Mutational analysis of a nanobody designed against archaeal Gar1

The target was Gar1, a component of the archaeal H/ACA RNA-protein complex, with the following sequence, which may represent a single domain: MLYLSSQFKKSSHLKLKNWIRLNLAYLGLSKKHAIFRARRWEKSLERIFKKTLYTEKYEEIGKIHDIFGPVKMPFISVKVQNEDFDPHGKFYAKLT

The starting binder was a nanobody (VHH) of 112 residues: EVQLVESGGGLVQAGGSLRLSCVASGIILKDRVSAWYRQPPGNERDWVATILPFITEYADSVKGRFTVSRDNAKNTLYLQMNSLEPEDTATYYCWDSEEKIWGQGTLVTVSS

Modelled complex:
């Protein structure tokens, strides 16, 4: 059985694999940074540093600028490009 | 030059209260992310509390006992510590998220 691997497999599959769902609670703005609290955190998630954060509607929020505070439930700052994002719902980081 | 200066530490009996202050110069604390950390004797620095413009977050060990606040007119961060326990003995530091600087700290000793 052969798949035509060109357009279909390459585009869709890579984008889905390069996203990570984050369990974040939005806390508010500080200057041009949106501040979140991470509810479930593990060290492997540090790879989101400098990646772009999105809403569940795939609207771009901005670039993850800093991760700080307690290791198990850190704060995450995001330099915003769009301050009018929906703060309720899930958030995703694009790893590429 | 940017400076954070903590004060208000001292010796207090368990169950007592103490209010720490952190006066900032060279930066304006309004609308920033600021925090308190503490370093118990012989241990690593621990997170205590964080303040944003409209919300505060606390370490579980201090929730309900400590309150962080900010007086923007005085450019000062406060930590009100109530129901103090010997485990709260530490040097307390304020911290600024953008400059990533610490004050020199103020020692709090809670005796039993």
């Amino acid at each position: 059985m052969l798949y035509l691997s060109s357009q279909f497999k390459k585009s869709s599959h890579l984008k889905l694999k390069n996203w990570i769902r984050l369990n974040l609670a939005y806390l508010g703005l500080s200057k041009k940074h949106a501040i979140f609290r991470a509810r479930r955190w593990e060290k492997s998630l540090e790879r989101i540093f400098k990646k772009t954060l999105y809403t569940e509607k795939y609207e771009e929020i901005g670039k993850i600028h800093d991760i700080f505070g307690p290791v198990k439930m850190p704060f995450i700052s995001v330099k915003v490009q769009n301050e009018d994002f929906d703060p309720h719902g899930k958030f995703y980081a694009k790893l590429t | 030059e940017v400076q954070l200066v903590e004060s208000g530490g001292g010796l207090v009996q368990a169950g007592g209260s103490l209010r720490l202050s952190c006066v900032a110069s060279g930066i304006i604390l309004k609308d920033r992310v600021s925090a308190w950390y503490r370093q118990p004797p012989g241990n690593e620095r621990d997170w205590v509390a964080t303040i944003l413009p409209f919300i505060t977050e606390y370490a579980d060990s201090v929730k309900g006992r400590f309150t962080v606040s900010r007086d923007n007119a005085k450019n000062t961060l406060y930590l009100q510590m109530n129901s103090l326990e010997p485990e709260d003995t530490a040097t307390y530091y304020c911290w600024d998220s953008e400059e990533k600087i610490w004050g020199q700290g103020t020692l709090v000793t809670v005796s039993s």

The site lay mainly on target strands. Leu27, Ile35, Phe68 and Phe75 formed a hydrophobic surface, accompanied by polar Ser30, His33, Arg37, His65, Asp66 and Ser77, and by loop residues Lys31, Gly69 and Pro70. Residues are numbered sequentially along each chain, not by an antibody scheme. All structures and binding outcomes were computed, and none was measured. Each mutant was made from, and compared with, the best design so far, called the template. Mutations always refer to the binder.

1. Val33 to Thr, in CDR1, was predicted to be tolerated. Valine had rested against target Ile35 and Phe68. Threonine, similar in shape but carrying a hydroxyl, kept Phe68, lost Ile35 and formed backbone and side-chain hydrogen bonds to target Ser30. Gain and loss may have cancelled, and the template was unchanged.

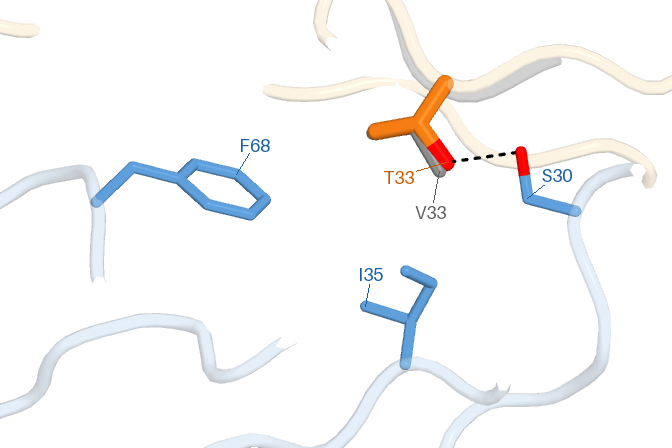
Val33 to Thr beside target Ser30, Ile35 and Phe68, with the old side chain gray, the new one orange and target residues blue. Each close-up shows one of several predicted models, with close polar atoms joined by dashes; the discussion ignores those that don't recur across predictions.

2. Ile55 to Arg, in CDR2, improved predicted binding. Both side chains lay against target Leu27, which arginine can cover with the aliphatic part of its chain. No new hydrogen bond or salt bridge appeared, so the contacts did not explain the gain. This mutant became the template.

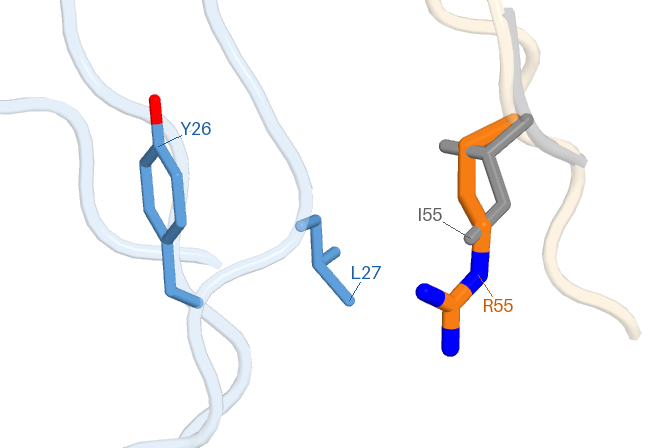
Ile55 to Arg, with target Tyr26 and Leu27.

3. With Ser97 to Leu, in CDR3, predicted binding was unchanged. Serine had only grazed target Asp66, whereas the larger leucine packed against both Asp66 and Phe68. The added contact brought no evident benefit, and the mutation was not adopted.

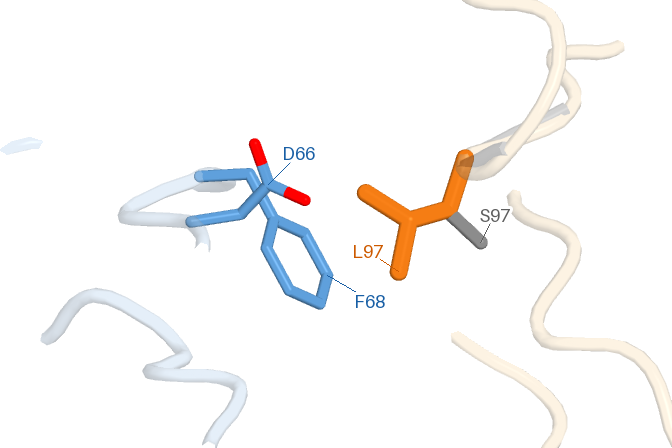
Ser97 to Leu, with target Asp66 and Phe68.

4. Lys100 to Glu, in CDR3, was predicted to be severely damaging. Lysine had formed a salt bridge with target Asp66 and contacted Ser5, and the mutant could not be placed on the target with confidence. Bringing a carboxylate close to Asp66 may have caused repulsion. Lysine was retained.

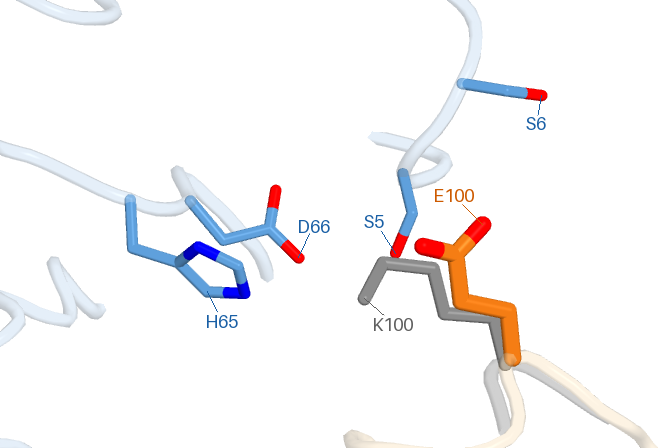
Lys100 to Glu on the template's pose, near target Ser5, His65 and Asp66.

5. Lys100 to Arg also greatly reduced predicted binding and was discarded. No reliable complex was obtained, although arginine could in principle have preserved the salt bridge to target Asp66. Positive charge was therefore not sufficient, and the bulkier guanidinium group may have fitted poorly.

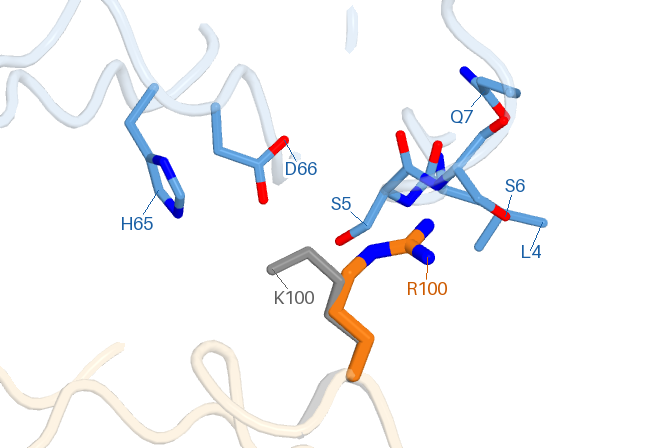
Lys100 to Arg on the template's pose, near target Ser5, Gln7, His65 and Asp66.

6. Glu98 to Gln, in CDR3, was predicted to be tolerated. Glutamate had brushed target Lys31, and the neutral amide made similarly faint contact with Ser30, Lys31 and His33. Elsewhere, binder Trp47 lost target Arg37 and binder Glu57 lost target Leu27. The charge appeared dispensable, but the template stood.

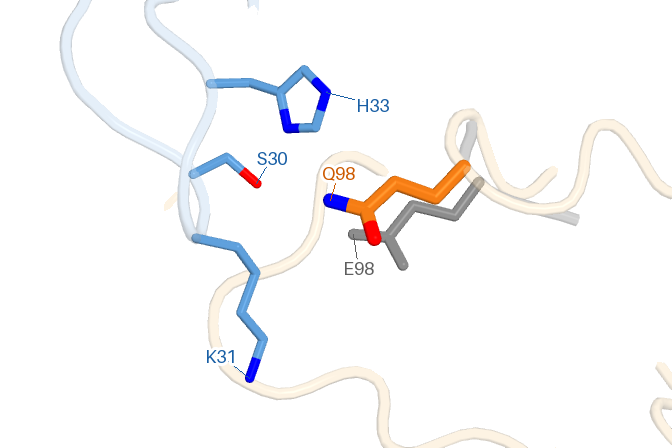
Glu98 to Gln, with target Ser30, Lys31 and His33.

7. The combination of Leu52 to Phe in CDR2 with Ser97 to Leu, Glu98 to Gln and Lys100 to Ser in CDR3 was predicted to be advantageous. The binder shifted on the target. Leu52 had contacted target Leu27 and Ile35, whereas Phe52 met Ile35, Phe68 and Phe75, bringing an aromatic ring to an aromatic surface. Leu97 packed against target His65, Asp66, Phe68 and Ser77 and made a backbone hydrogen bond to His65, while Gln98 settled against target Lys31 and His33. Ser100 gave up the salt bridge to target Asp66, which was thus not essential in this arrangement. Binder Phe54 also gained target Leu27 and Gly28, although a few other contacts lapsed. No single mutation could be credited, and all four entered the template.

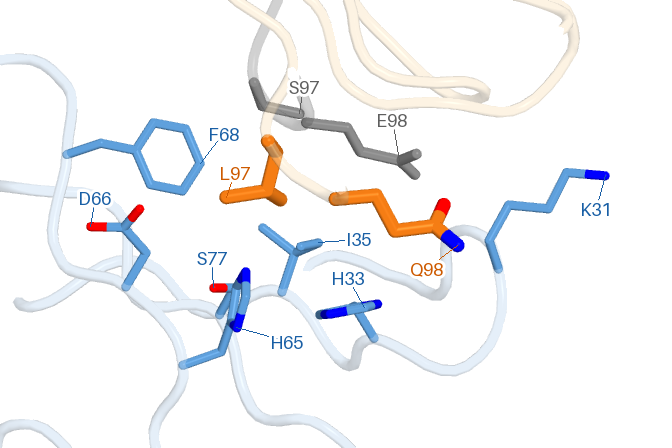
Ser97 to Leu and Glu98 to Gln, with target Lys31, His33, His65, Asp66, Phe68 and Ser77.

8. Asp31 to His in CDR1, Phe52 to Leu and Phe54 to Asn in CDR2, and Trp95 to Phe in CDR3 together reduced predicted binding sharply. No dependable pose remained. Asp31 had made a backbone hydrogen bond to target Ser30, and the three aromatic residues had covered target Leu27, Gly28, Ile35, Phe68 and Phe75. Shrinking all three probably removed too much hydrophobic contact, though the effects could not be separated. None was kept.

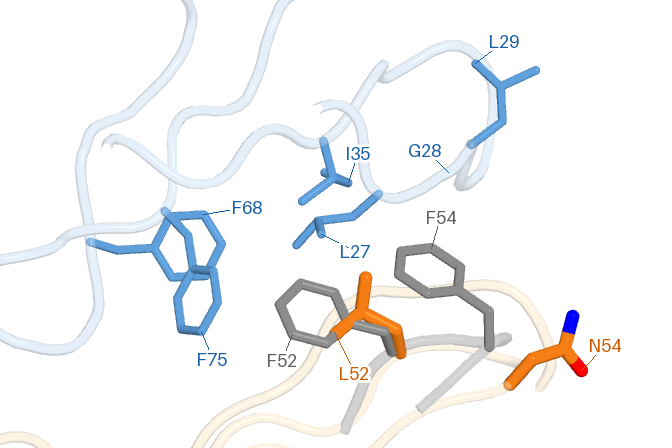
Phe52 to Leu and Phe54 to Asn on the template's pose, with target Leu27, Ile35, Phe68 and Phe75.

9. Pro53 to Arg, in CDR2, was predicted to be highly damaging. Proline had sat against target Ser30, and the mutant gave no trustworthy model of the complex. The compact, rigid proline may have shaped the loop between binder Phe52 and Phe54 as a long, flexible residue could not. It stayed in the template.

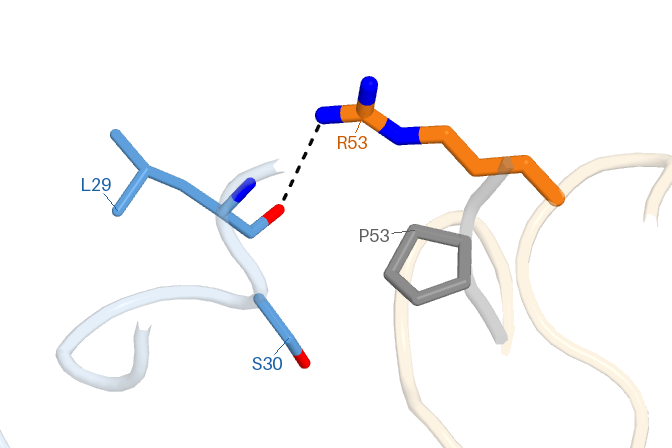
Pro53 to Arg, with target Leu29 and Ser30.

10. Predicted binding fell steeply when Asp31 to Asn was combined with Phe52 to Tyr, Phe54 to Arg and Arg55 to Leu. The binder could not be positioned reliably. The mutations added a hydroxyl facing target Ile35, Phe68 and Phe75 and put a charge where Phe54 had covered target Leu27, Gly28 and Ile35. Either could have been costly on a nonpolar surface, but the other two mutations could not be excluded. The set was dropped.

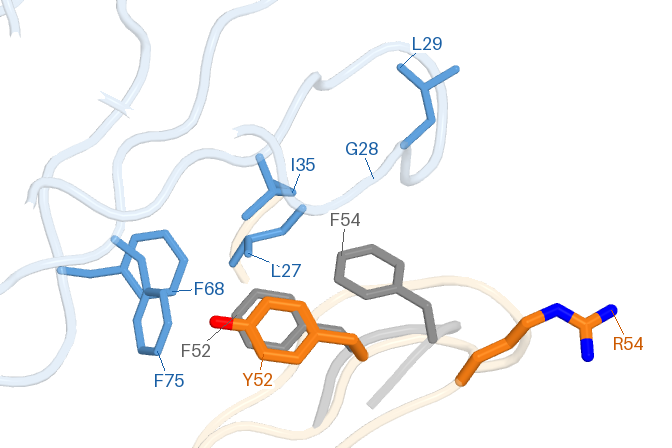
Phe52 to Tyr and Phe54 to Arg on the template's pose, with target Leu27, Gly28, Ile35, Phe68 and Phe75.

11. Phe54 to Leu alone was predicted to be severely damaging. The ring had lain across target Leu27, Gly28 and Ile35, but leucine held no consistent contact, and binder Phe52 lost target Phe68. Hydrophobicity was apparently not enough. A broad, flat ring may be needed to cover the strand at Gly28, which has no side chain. Phenylalanine was retained.

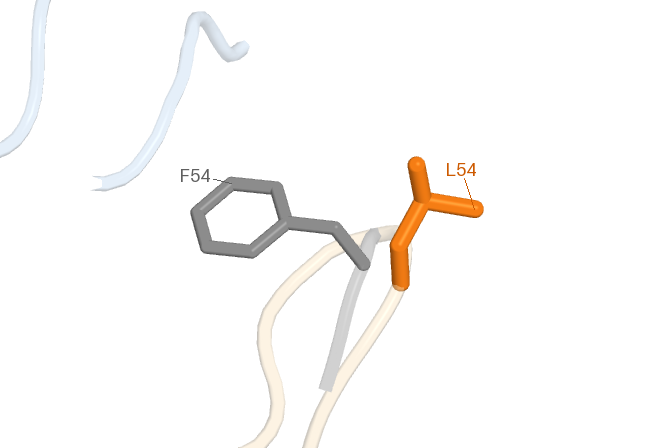
Phe54 to Leu, with no target residue near enough to be drawn.

12. Leu97 to Tyr greatly reduced predicted binding. Tyrosine hydrogen-bonded to target Asp66 and Ser77 and still contacted Phe68, but lost leucine's packing and backbone hydrogen bond with His65. Hydrogen bonds from binder Asp31 to target Ser30 and from framework Tyr37 to target Gly69 also disappeared. The larger ring seemed to disturb the wider interface by more than its new bonds repaid, and the mutant was set aside.

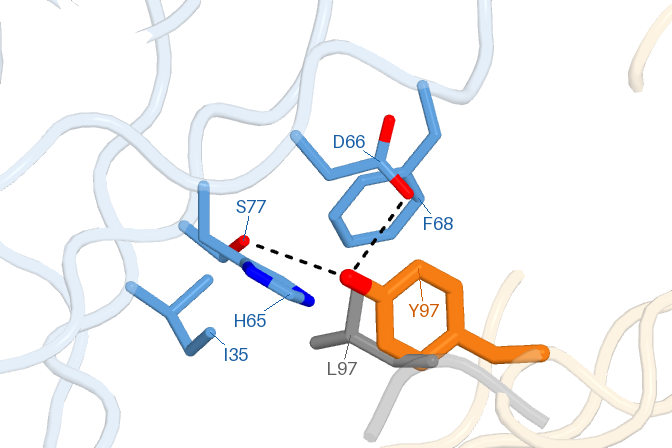
Leu97 to Tyr, with target His65, Asp66, Phe68 and Ser77.

13. Trp95 to Arg was predicted to be strongly damaging. The indole had packed against target Phe68, and without it no credible pose emerged. Although target Asp66 lay nearby, a flexible cation was presumably a poor substitute for a large aromatic face. The template kept tryptophan.

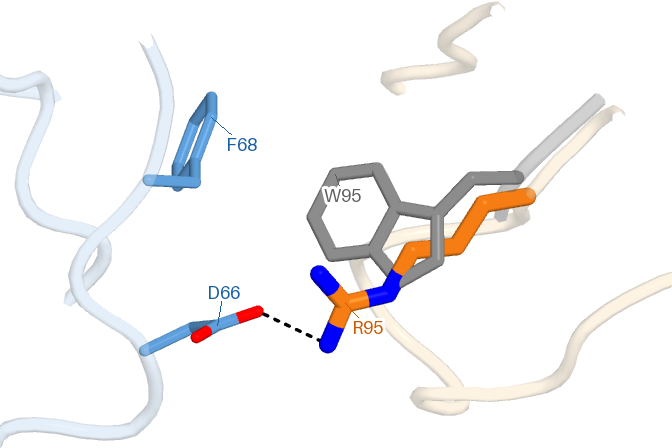
Trp95 to Arg, with target Asp66 and Phe68.

14. Val33 to Thr, made again on the current template, improved predicted binding. Threonine kept valine's backbone hydrogen bond to target Ser30 and its contact with Phe68, and exchanged packing on Ile35 for a side-chain hydrogen bond to Ser30. Binder Asp31 also gained contact with target Lys31. The mutation had been neutral in mutant 1, so its value depended on context, perhaps because binder Phe52 and Phe54 now both covered target Ile35. It was carried forward.

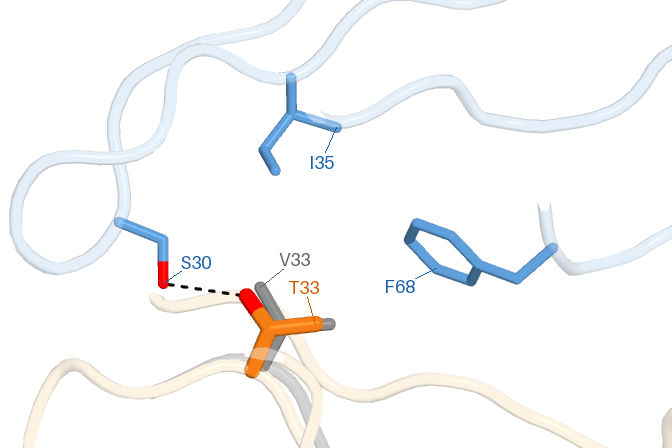
Val33 to Thr, with target Ser30, Ile35 and Phe68.

15. Pro53 to Leu, Phe54 to Val, Leu97 to Tyr and Gln98 to Asn were jointly predicted to be very damaging. The pose moved, and positions 53 and 54 lost their hold on the target strand from Leu27 to Ser30. Tyr97 left target His65 and hydrogen-bonded to His33 and Ser77, while Asn98 kept glutamine's hydrogen bonds to target Ser30. Binder Arg32 came close to the like charge of target Lys31. The result agreed with the single mutants at positions 53, 54 and 97, and nothing was adopted.

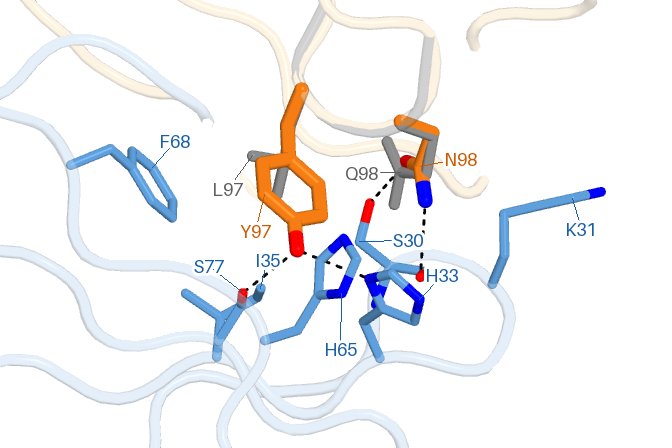
Leu97 to Tyr and Gln98 to Asn, with target Ser30, His33, His65, Phe68 and Ser77.

16. Ile28 to Thr, in CDR1, left predicted binding unchanged. Neither residue made lasting contact with the target, which probably explained why the added polarity was tolerated. The template was not altered.

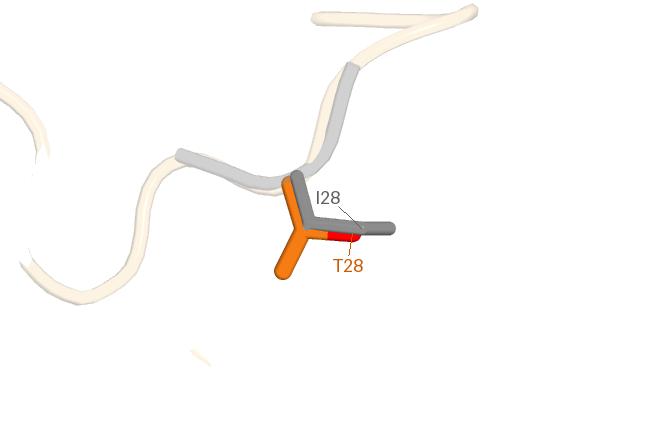
Ile28 to Thr, with no target residue within drawing range.

17. Arg32 to Gln, in CDR1, reduced predicted binding. Both residues packed against target Lys31, and removing a positive charge there might have seemed favorable. However, binder Asp31 and Thr33 lost their backbone hydrogen bonds to target Ser30, which gains at Leu97 and Ser100 did not offset. Arginine may have supported the CDR1 conformation, and it was retained.

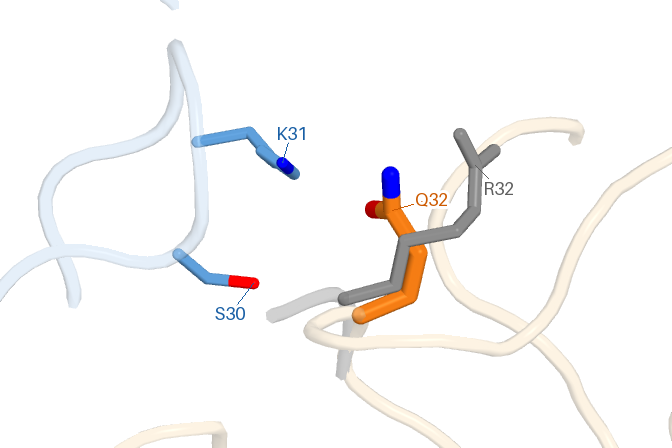
Arg32 to Gln, with target Ser30 and Lys31.

18. Asp31 to Tyr, Thr50 to Ile, Phe54 to Asp and Ser100 to Lys together caused a large drop in predicted binding. No pose could be assigned with confidence. In the template, Asp31 had engaged target Ser30 and Lys31, Thr50 in CDR2 had skimmed target Phe68 and Phe75, and Ser100 had hydrogen-bonded to target His65. A carboxylate in place of the ring over target Leu27 to Leu29 and Ile35 was a plausible cause, but was not tested alone. The mutant was discarded.

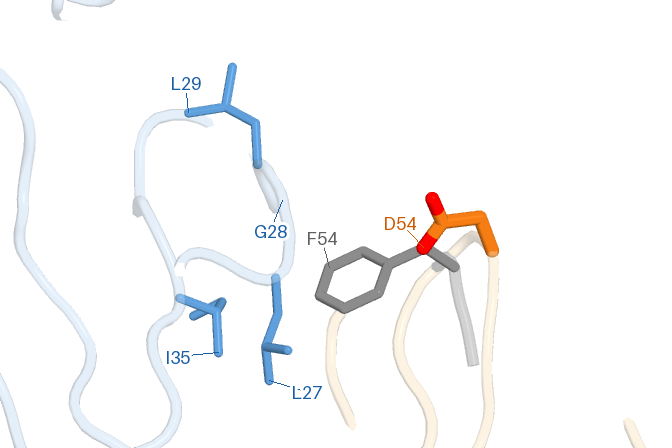
Phe54 to Asp, with target Leu27, Gly28, Leu29 and Ile35.

19. Phe52 to Thr was predicted to be severely damaging. Phenylalanine had spanned target Ile35, Phe68 and Phe75, whereas threonine made no stable contact and was probably too short and polar to reach them. Binder Thr50 gained target Phe75 and binder Glu57 formed a salt bridge with target Arg37, but these did not compensate. The template remained.

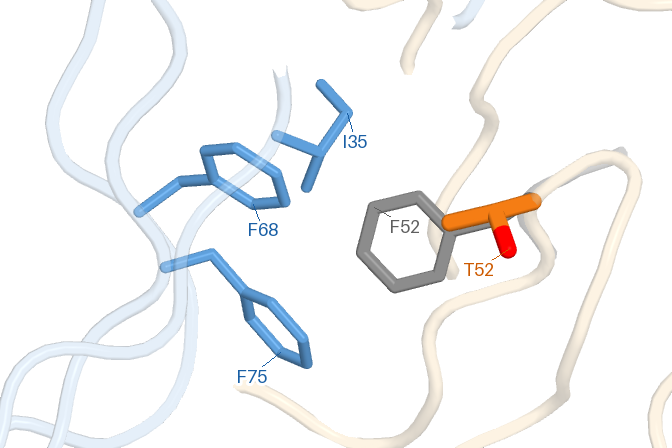
Phe52 to Thr, with target Ile35, Phe68 and Phe75.

The best design was mutant 14, which carried Val33 to Thr, Leu52 to Phe, Ile55 to Arg, Ser97 to Leu, Glu98 to Gln and Lys100 to Ser. Its predicted binding was greatly improved over the start, and its interface was modelled with confidence.

Its sequence was: EVQLVESGGGLVQAGGSLRLSCVASGIILKDRTSAWYRQPPGNERDWVATIFPFRTEYADSVKGRFTVSRDNAKNTLYLQMNSLEPEDTATYYCWDLQESIWGQGTLVTVSS

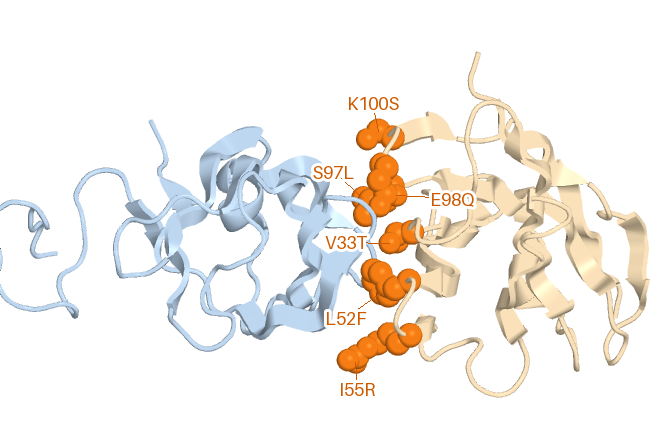
The final complex, with the target pale blue, the binder pale orange and side chains differing from the start as orange spheres.

The predictions favored aromatic coverage of the target's hydrophobic strands. Binder Phe52 covered target Ile35, Phe68 and Phe75, Phe54 lay along target Leu27 to Leu29, and Trp95 met target Phe68. A rigid Pro53 was preferred between the phenylalanines, and leucine was preferred to tyrosine at position 97, beside target His65. The framework contributed through Trp47, against target Gly69, Pro70 and Phe75, and Tyr37, hydrogen-bonded to the Gly69 backbone.

At the polar rim, the models favored neutral hydrogen-bonding side chains, with binder Thr33 and Gln98 at target Ser30 and binder Ser100 at target His65, although only Thr33 showed a benefit on its own. Arginine was preferred at positions 32 and 55, for less certain reasons. The predictions argued against smaller or charged replacements for the central aromatics, bulkier residues at 53 and 97, glutamate or arginine at 100, and changes that cost the CDR1 backbone its hydrogen bonds to target Ser30.